# Shaping a minibinder for a Campylobacter protein

How can a small helical protein cover a surface that mixes oily side chains, acidic groups and exposed backbone? Burying hydrocarbon is favorable, but any polar group stripped of water needs a new partner. That is the problem posed by this site on a Campylobacter C_GCAxxG_C_C family protein. Every structure and binding effect described here is a computed prediction rather than a measurement.

Target sequence: MMSNEEIAQKFAEQNCAQMILARYAQHLGANEAQLMKLGFGLLGGMQEGSVCGAYLAAVLVLGLAYGDDKEKYNANLARFKEIYFKTQKSSICKEVLGHDLSKPDELEVIVQKGLFAKICPCAISDSMRALDQILEFNEN

Starting binder, 67 residues: SAEELVREFERRNGLFGFVMERLLAQMTPEDRREFLRSLREQGITHPWDILKEAVRVLREGRRRRNQ

A model of the two together, with the target as the first chain:
Amino acid sequence: MMSNEEIAQKFAEQNCAQMILARYAQHLGANEAQLMKLGFGLLGGMQEGSVCGAYLAAVLVLGLAYGDDKEKYNANLARFKEIYFKTQKSSICKEVLGHDLSKPDELEVIVQKGLFAKICPCAISDSMRALDQILEFNEN
Amino acid sequence: SAEELVREFERRNGLFGFVMERLLAQMTPEDRREFLRSLREQGITHPWDILKEAVRVLREGRRRRNQ
């Protein structure tokens, strides 16, 4: 699991979706700079508290790996969901946080309770753990 | 400086910058001045502590205006 210090450092430069995309870019033969652009708007549940960026980035990673093979893609997405949802209760940002970050008063509660630091690292870690297993990714 | 740190975080596309931008958008000019002053006086530089301080200042400012 990423430490709070590691997350704070990454948050200065990247969002959670970008962190996940960057992890697999080289191993999948993808252009990292382009992936950072694609992940740019995915933070904060696409800035609306909708689908979690950690989940969305995994969908994109699986697309990079298996997007030419519908049956393989669907099988590995199902595998991802099985692994991810053993520890995560939802793929929706506001459901996981318990608050809608797109609403100013709820965002303040998220910050005051430190929920970004408590929750986002776990979602990122769980997404990466599932993807590592599916892709047989070795950290190097 | 606190001002430079806040501007740097506001411009970046991390979750932290996303949140900071939205908190700053809720601040009056007086709230913004108090926020920066407080960061400097207390020496607050850690990203999570900066966000919490922004919320404290926002709530304090709203409370004063409602009295």

At the start, binder helix 2 lays L15, F16, F18 and V19 over a patch that includes target F11, L43, L107 and F116. The loop before it meets target E13 and F40, while helix 4 contributes W48, V55 and arginines that pair with target E108. Residues belong to the binder unless marked as the target's, and each mutant is built from and compared with the best design so far.

## The contact faces of helices 2 and 4

What does V19P do within helix 2? It is predicted to impair binding. Proline still rests against target L107 and F116, as valine does, but Q26 loses touch with target P104. Lacking a backbone NH, proline may distort the helix.

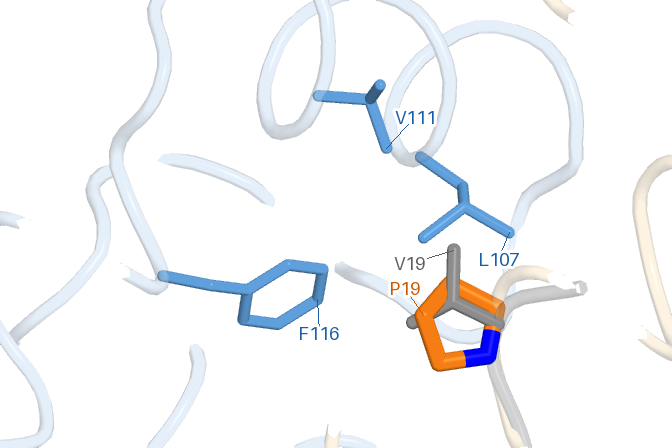
V19P is shown near target L107, V111 and F116, with the old side chain gray, the new one orange and target residues blue. Dashes in these pictures mark polar contacts in a single prediction; the text goes by what most predictions agree on, which may be fewer bonds.

How does helix 4 respond to V55N/L58D? The pair is predicted to impair binding severely. N55 keeps valine's contacts with target E108 and V111 and hydrogen-bonds to the glutamate's backbone, while D58 loses leucine's faint contact with target E108. Burying an amide and placing an acid near another acid could both be costly.

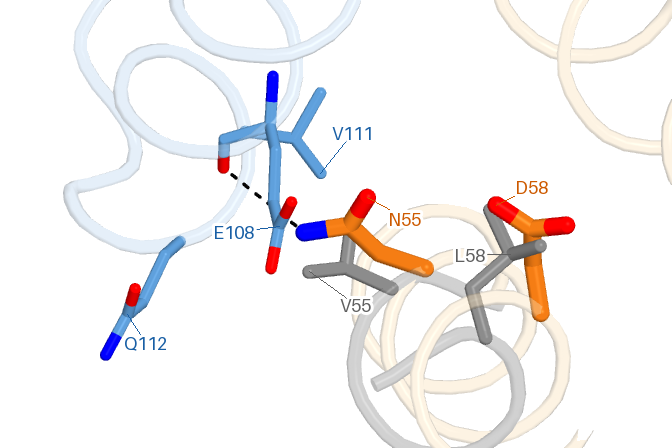
V55N/L58D appears with target E108, V111 and Q112.

What about Q26R, farther along helix 2? This mutation is predicted to improve binding and is carried forward. Glutamine simply leans on target P104. Arginine keeps that contact, hydrogen-bonds to the proline's backbone and forms salt bridges with target D105 and E108. A long, positive side chain seems well matched to this acidic edge.

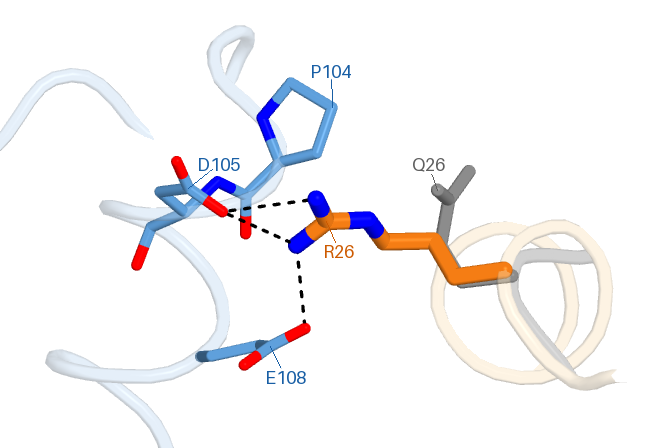
Q26R appears with target P104, D105 and E108.

Does L23K/K52V, spanning both helices, make a difference? It is predicted to impair binding greatly. Where leucine only grazes target E108, K23 forms a salt bridge with it and hydrogen-bonds to the backbone of target P104. R26 loses those very interactions, suggesting competition. V52 remains marginal near target V111, and its share of the loss is unknown.

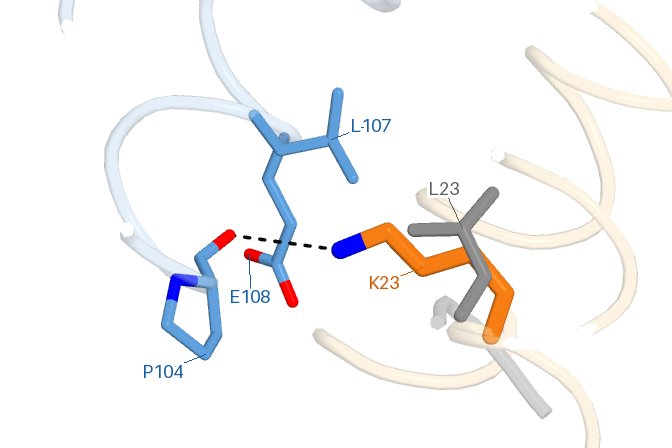
L23K is drawn beside target P104, L107 and E108.

What follows from L15I/V19K/K52L? Binding is predicted to be badly impaired, and the binder cannot be placed reliably. The original L15 covers target F11 and F116, V19 meets target L107 and F116, and K52 is peripheral. Charge at position 19 or branching at 15 might disturb that oily patch.

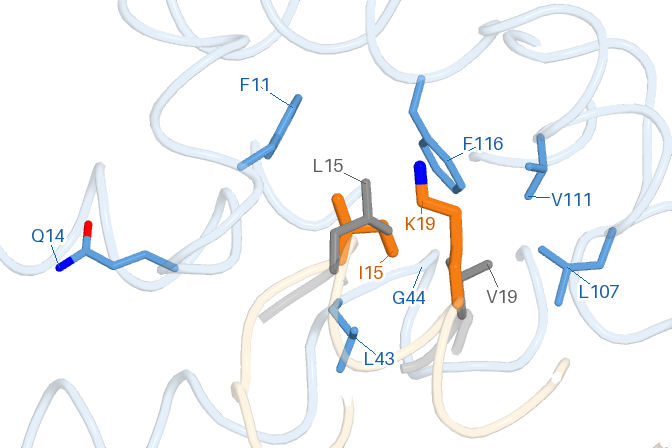
L15I/V19K is shown among target F11, L107 and F116.

## The loop and neighboring helices

Does R12K in the loop matter? It is predicted to leave binding about the same and is not kept. Lysine preserves the salt bridge to target E13, so either positive side chain appears to serve.

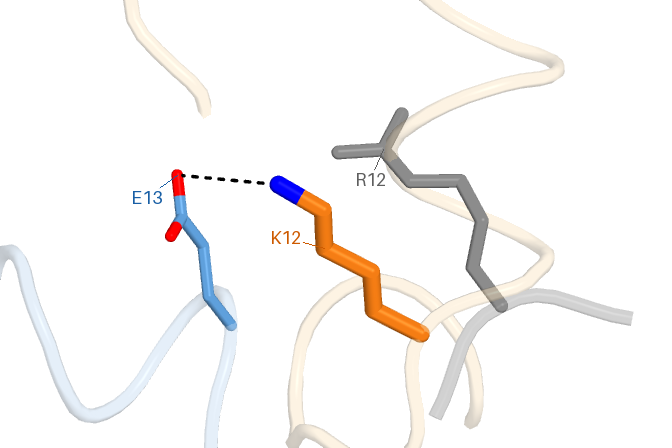
R12K is shown beside target E13.

How does F18S/R59V fare? The mutant is predicted to impair binding. F18 spreads across target L43, Q47 and L101, whereas serine reaches only target L43. Position 59 makes only glancing contact before and after, so lost aromatic packing is a plausible cause, though removing positive charge near target E108 may contribute.

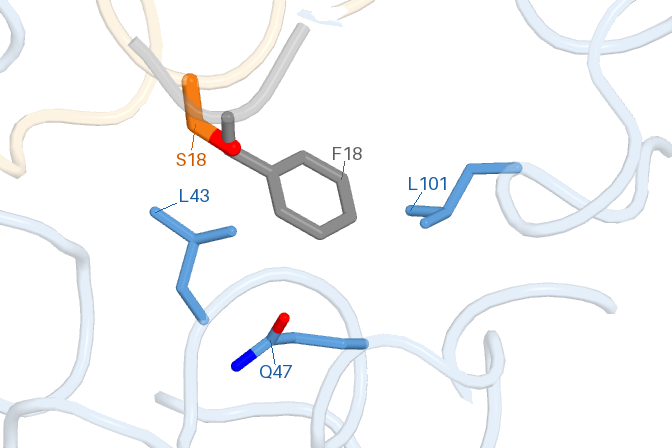
F18S appears with target L43, Q47 and L101.

What does F16Y, an added hydroxyl on helix 2, do? It is predicted to impair binding. F16 makes a backbone hydrogen bond with target A12, whereas Y16 instead nestles against target F11 and A12. Since L15 also gains a backbone bond, the contacts do not clearly explain the result.

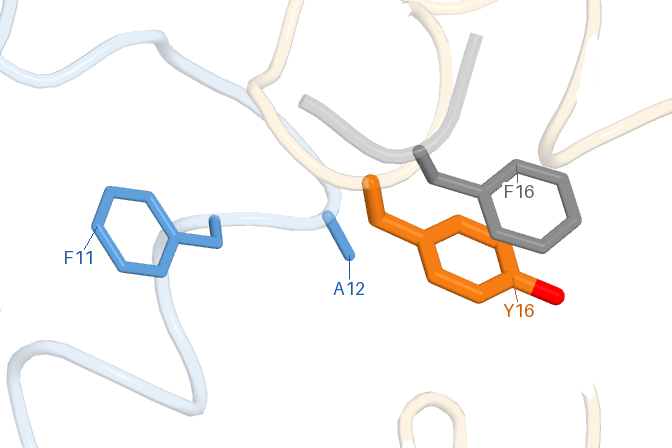
F16Y is drawn with target F11 and A12.

How does R26W compare? Tryptophan is predicted to impair binding, so R26 stays. The ring lies against target P104 and L107 but gives up arginine's hydrogen bond and its salt bridges to target D105 and E108. Charge pairing apparently matters more here than bulk.

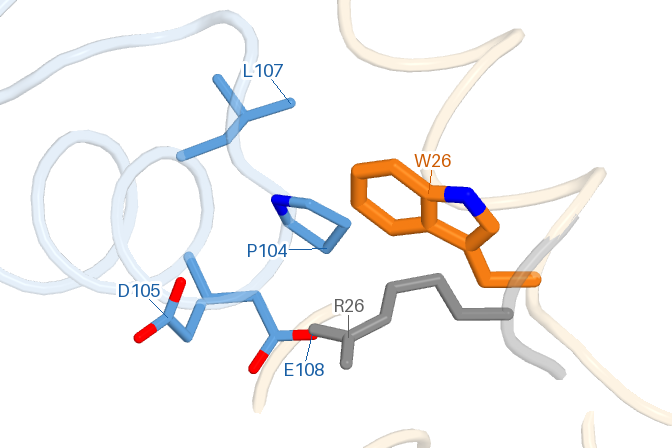
R26W is shown with target P104, D105, L107 and E108.

What happens with V19A/L51M/L58H? Together they are predicted to impair binding. A19 loses target F116 and scarcely reaches target L107. On helix 4, M51 settles against target V111 and H58 hydrogen-bonds to target E108, while R62 switches from that glutamate to target D105. These gains may not repay the thinner packing at position 19.

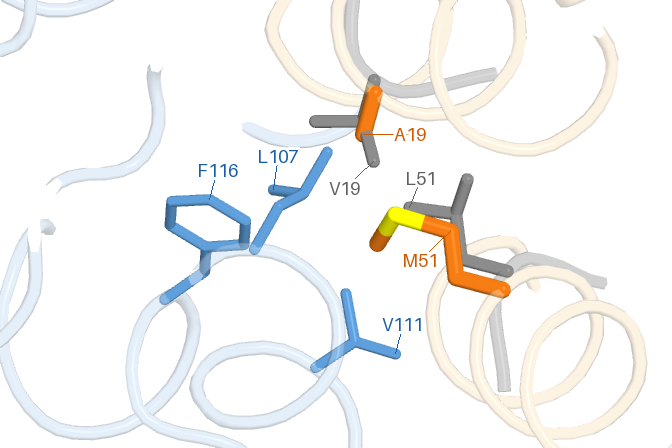
V19A/L51M appears with target L107, V111 and F116.

How does the loop take R12K/N13K? The pair is predicted to improve binding, and both mutations are kept. K12 retains the salt bridge to target E13, while position 13 leaves target F40 for a backbone hydrogen bond with target A12. G14 and L15 gain backbone bonds to target A12 and F11, respectively. Because R12K alone changes little, N13K probably drives this closer fit.

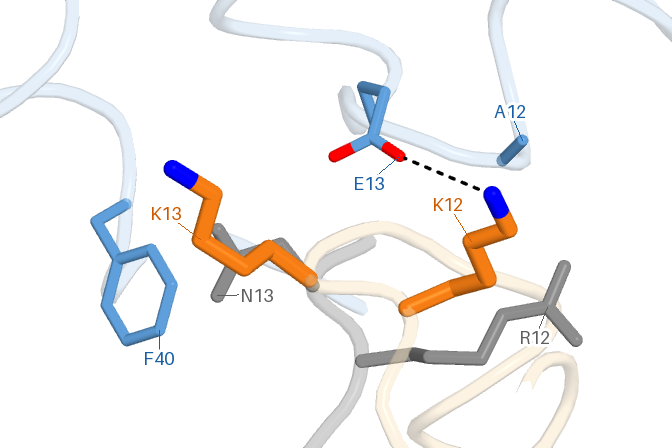
R12K/N13K is shown with target A12, E13 and F40.

## The aromatic side chains and their surroundings

What is the effect of K12L/W48I/V55Y? It is predicted to impair binding sharply, leaving no trustworthy model of the complex. The mutations remove the charge facing target E13, shrink the ring covering target F11, F116 and A117, and enlarge the residue against target V111. Any of these could be responsible.

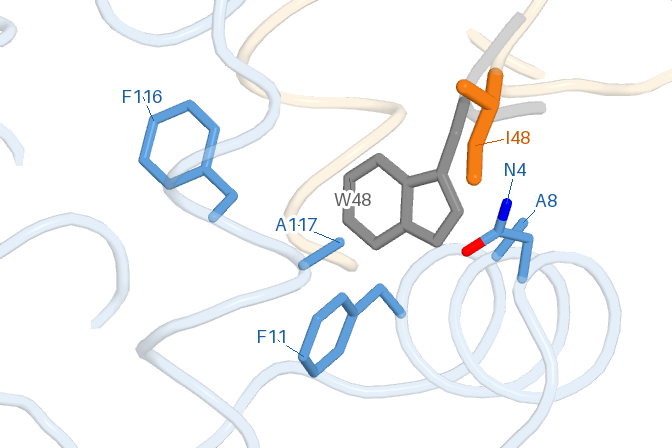
W48I is drawn near target F11, F116 and A117.

Where does K12D/F16L/F18K lead? This mutant is predicted to impair binding by a wide margin. D12 loses the salt bridge to target E13, L16 no longer reaches target A8, and K18 gives up target Q47 and L101. The loop's backbone bonds to target A12 also vanish, so the damage may be spread across several positions.

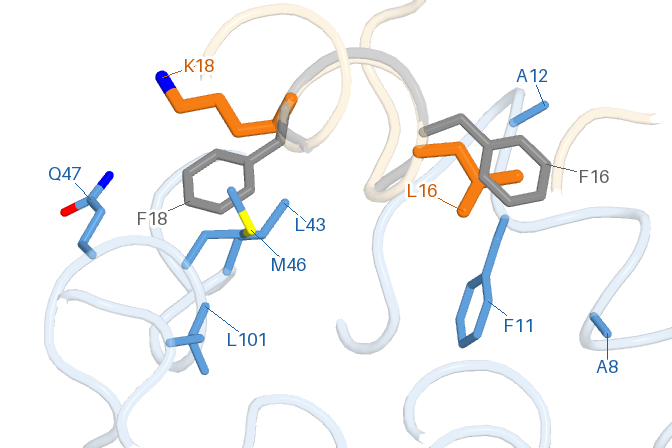
F16L/F18K appears with target A8, F11, L43, Q47 and L101.

And L15Q/W48F? Binding is predicted to be impaired. Q15 keeps leucine's backbone bonds but loses target F116, while the smaller F48 leaves target F11 and F116 for target I7 and A8. Uncovering those aromatic rings is a likely cost, though neither mutation is tested alone.

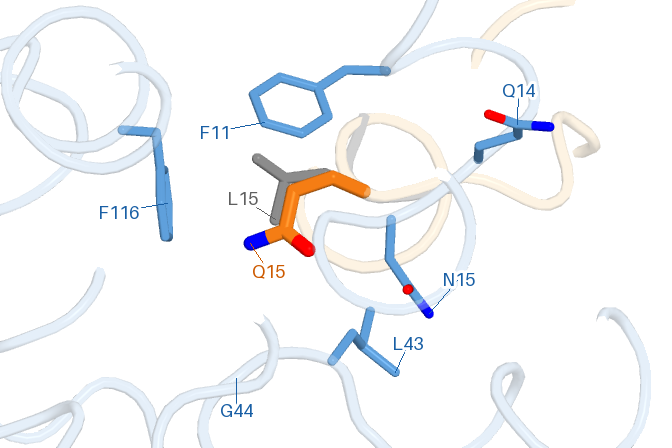
L15Q is shown with target F11, Q14 and F116.

What comes of K12F/F16L/L23K? The combination is predicted to impair binding heavily, and no dependable bound arrangement emerges. Beforehand, K12 pairs with target E13, F16 covers target A8 and F11, and L23 just brushes the target. Lost charge pairing, reduced packing and renewed competition with R26 are all possible explanations.

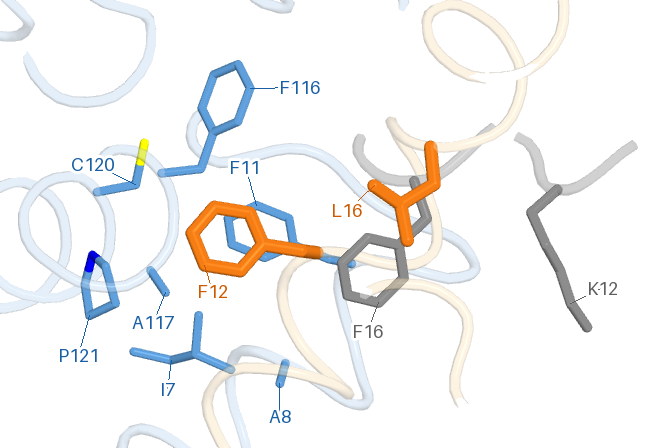
K12F/F16L, laid onto the earlier design's pose, appears with target A8, F11 and F116.

How does F16Y/F18W/L36V turn out? It is predicted to improve binding and becomes the best design so far, even though K12 loses its salt bridge. W18 keeps phenylalanine's contacts, adds target L107 and hydrogen-bonds to target Q47. Y16 gains a hydrogen bond to the backbone of target A8, while position 36, in helix 3, still makes no lasting target contact.

Tryptophan's broad ring and NH group offer an appealing explanation, particularly as F16Y alone is unfavorable earlier. The loop has since changed, however, and may now suit tyrosine, so no single mutation earns the credit.

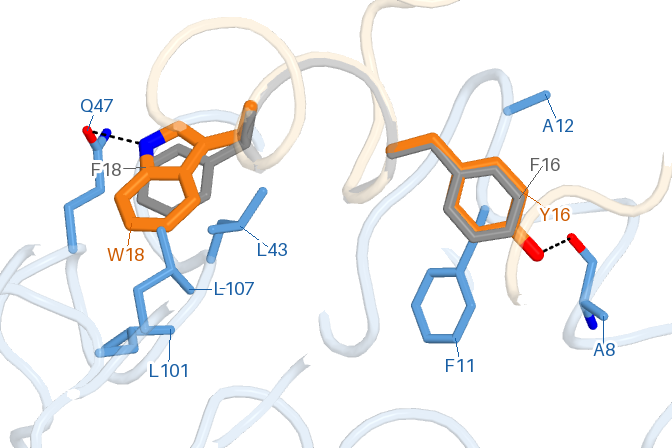
F16Y/F18W is drawn with target A8, F11, Q47, L101 and L107.

## The edges of the interface

What does R62Y do near the end of helix 4? It is predicted to leave binding essentially unchanged, and R62 stays. Tyrosine replaces the salt bridge to target E108 with a hydrogen bond and packing, while R59 loses its bond to target Q112. The exchanges seem to balance.

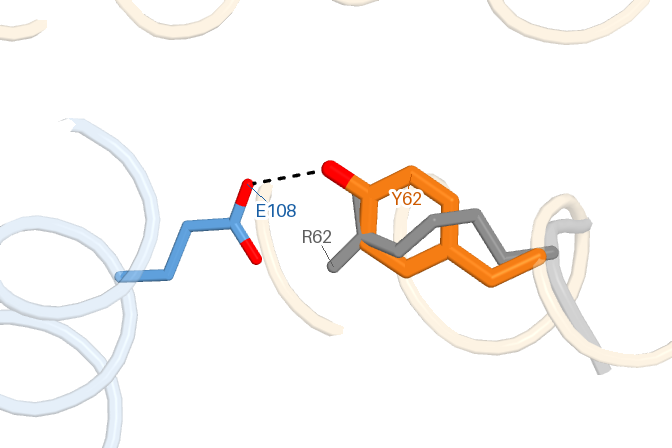
R62Y is shown beside target E108.

What if G14M gives the loop glycine a side chain? This is predicted to impair binding strongly. Methionine touches target A12, E13 and Q14, but positions 13 and 14 lose their backbone bonds to target A12, and L15 loses its bond to target F11. Glycine probably permits a loop shape that methionine cannot easily adopt.

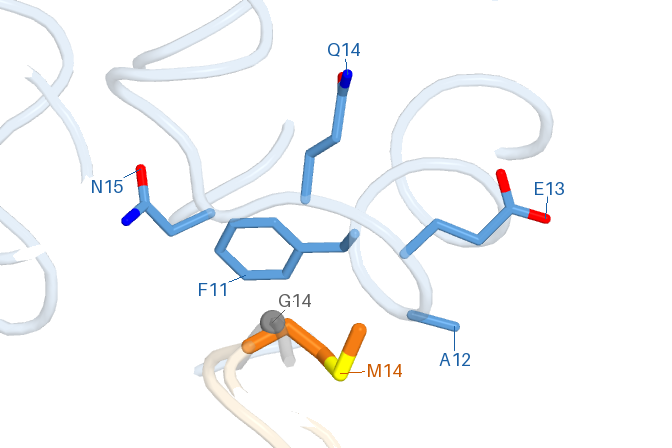
G14M appears with target F11, A12, E13 and Q14.

## The interface as a whole

The best design overall carries R12K/N13K/F16Y/F18W/Q26R/L36V. These mutations are predicted to improve binding greatly over the start, and the interface is modelled with confidence.

Final binder: SAEELVREFERKKGLYGWVMERLLARMTPEDRREFVRSLREQGITHPWDILKEAVRVLREGRRRRNQ

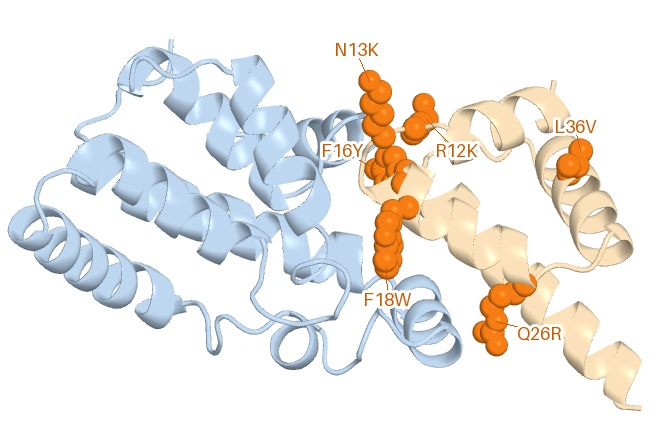
The final complex shows the target in pale blue and the binder in pale orange, with side chains that differ from the start as orange spheres.

What, then, does this target want? The predictions favor a hydrophobic center, with L15, V19 and W48 covering the patch around target F11 and F116, and V55 against target V111. They favor a large aromatic at position 18, spanning target L43, Q47 and L101, and another at 16, where tyrosine's value seems to depend on its neighbors. At the acidic edge, they favor arginine at 26, facing target D105 and E108. R59 and R62 also pair with that glutamate, though position 62 tolerates tyrosine. In the loop, K13 and G14 support backbone pairing with target A12, and position 12 accepts lysine or arginine.

The predictions argue against proline at 19, tryptophan at 26 and a bulky residue at 14. With less certainty, because the mutations come in combinations, they also discourage smaller or polar side chains in the hydrophobic center and a lysine at 23 that could compete for R26's partners.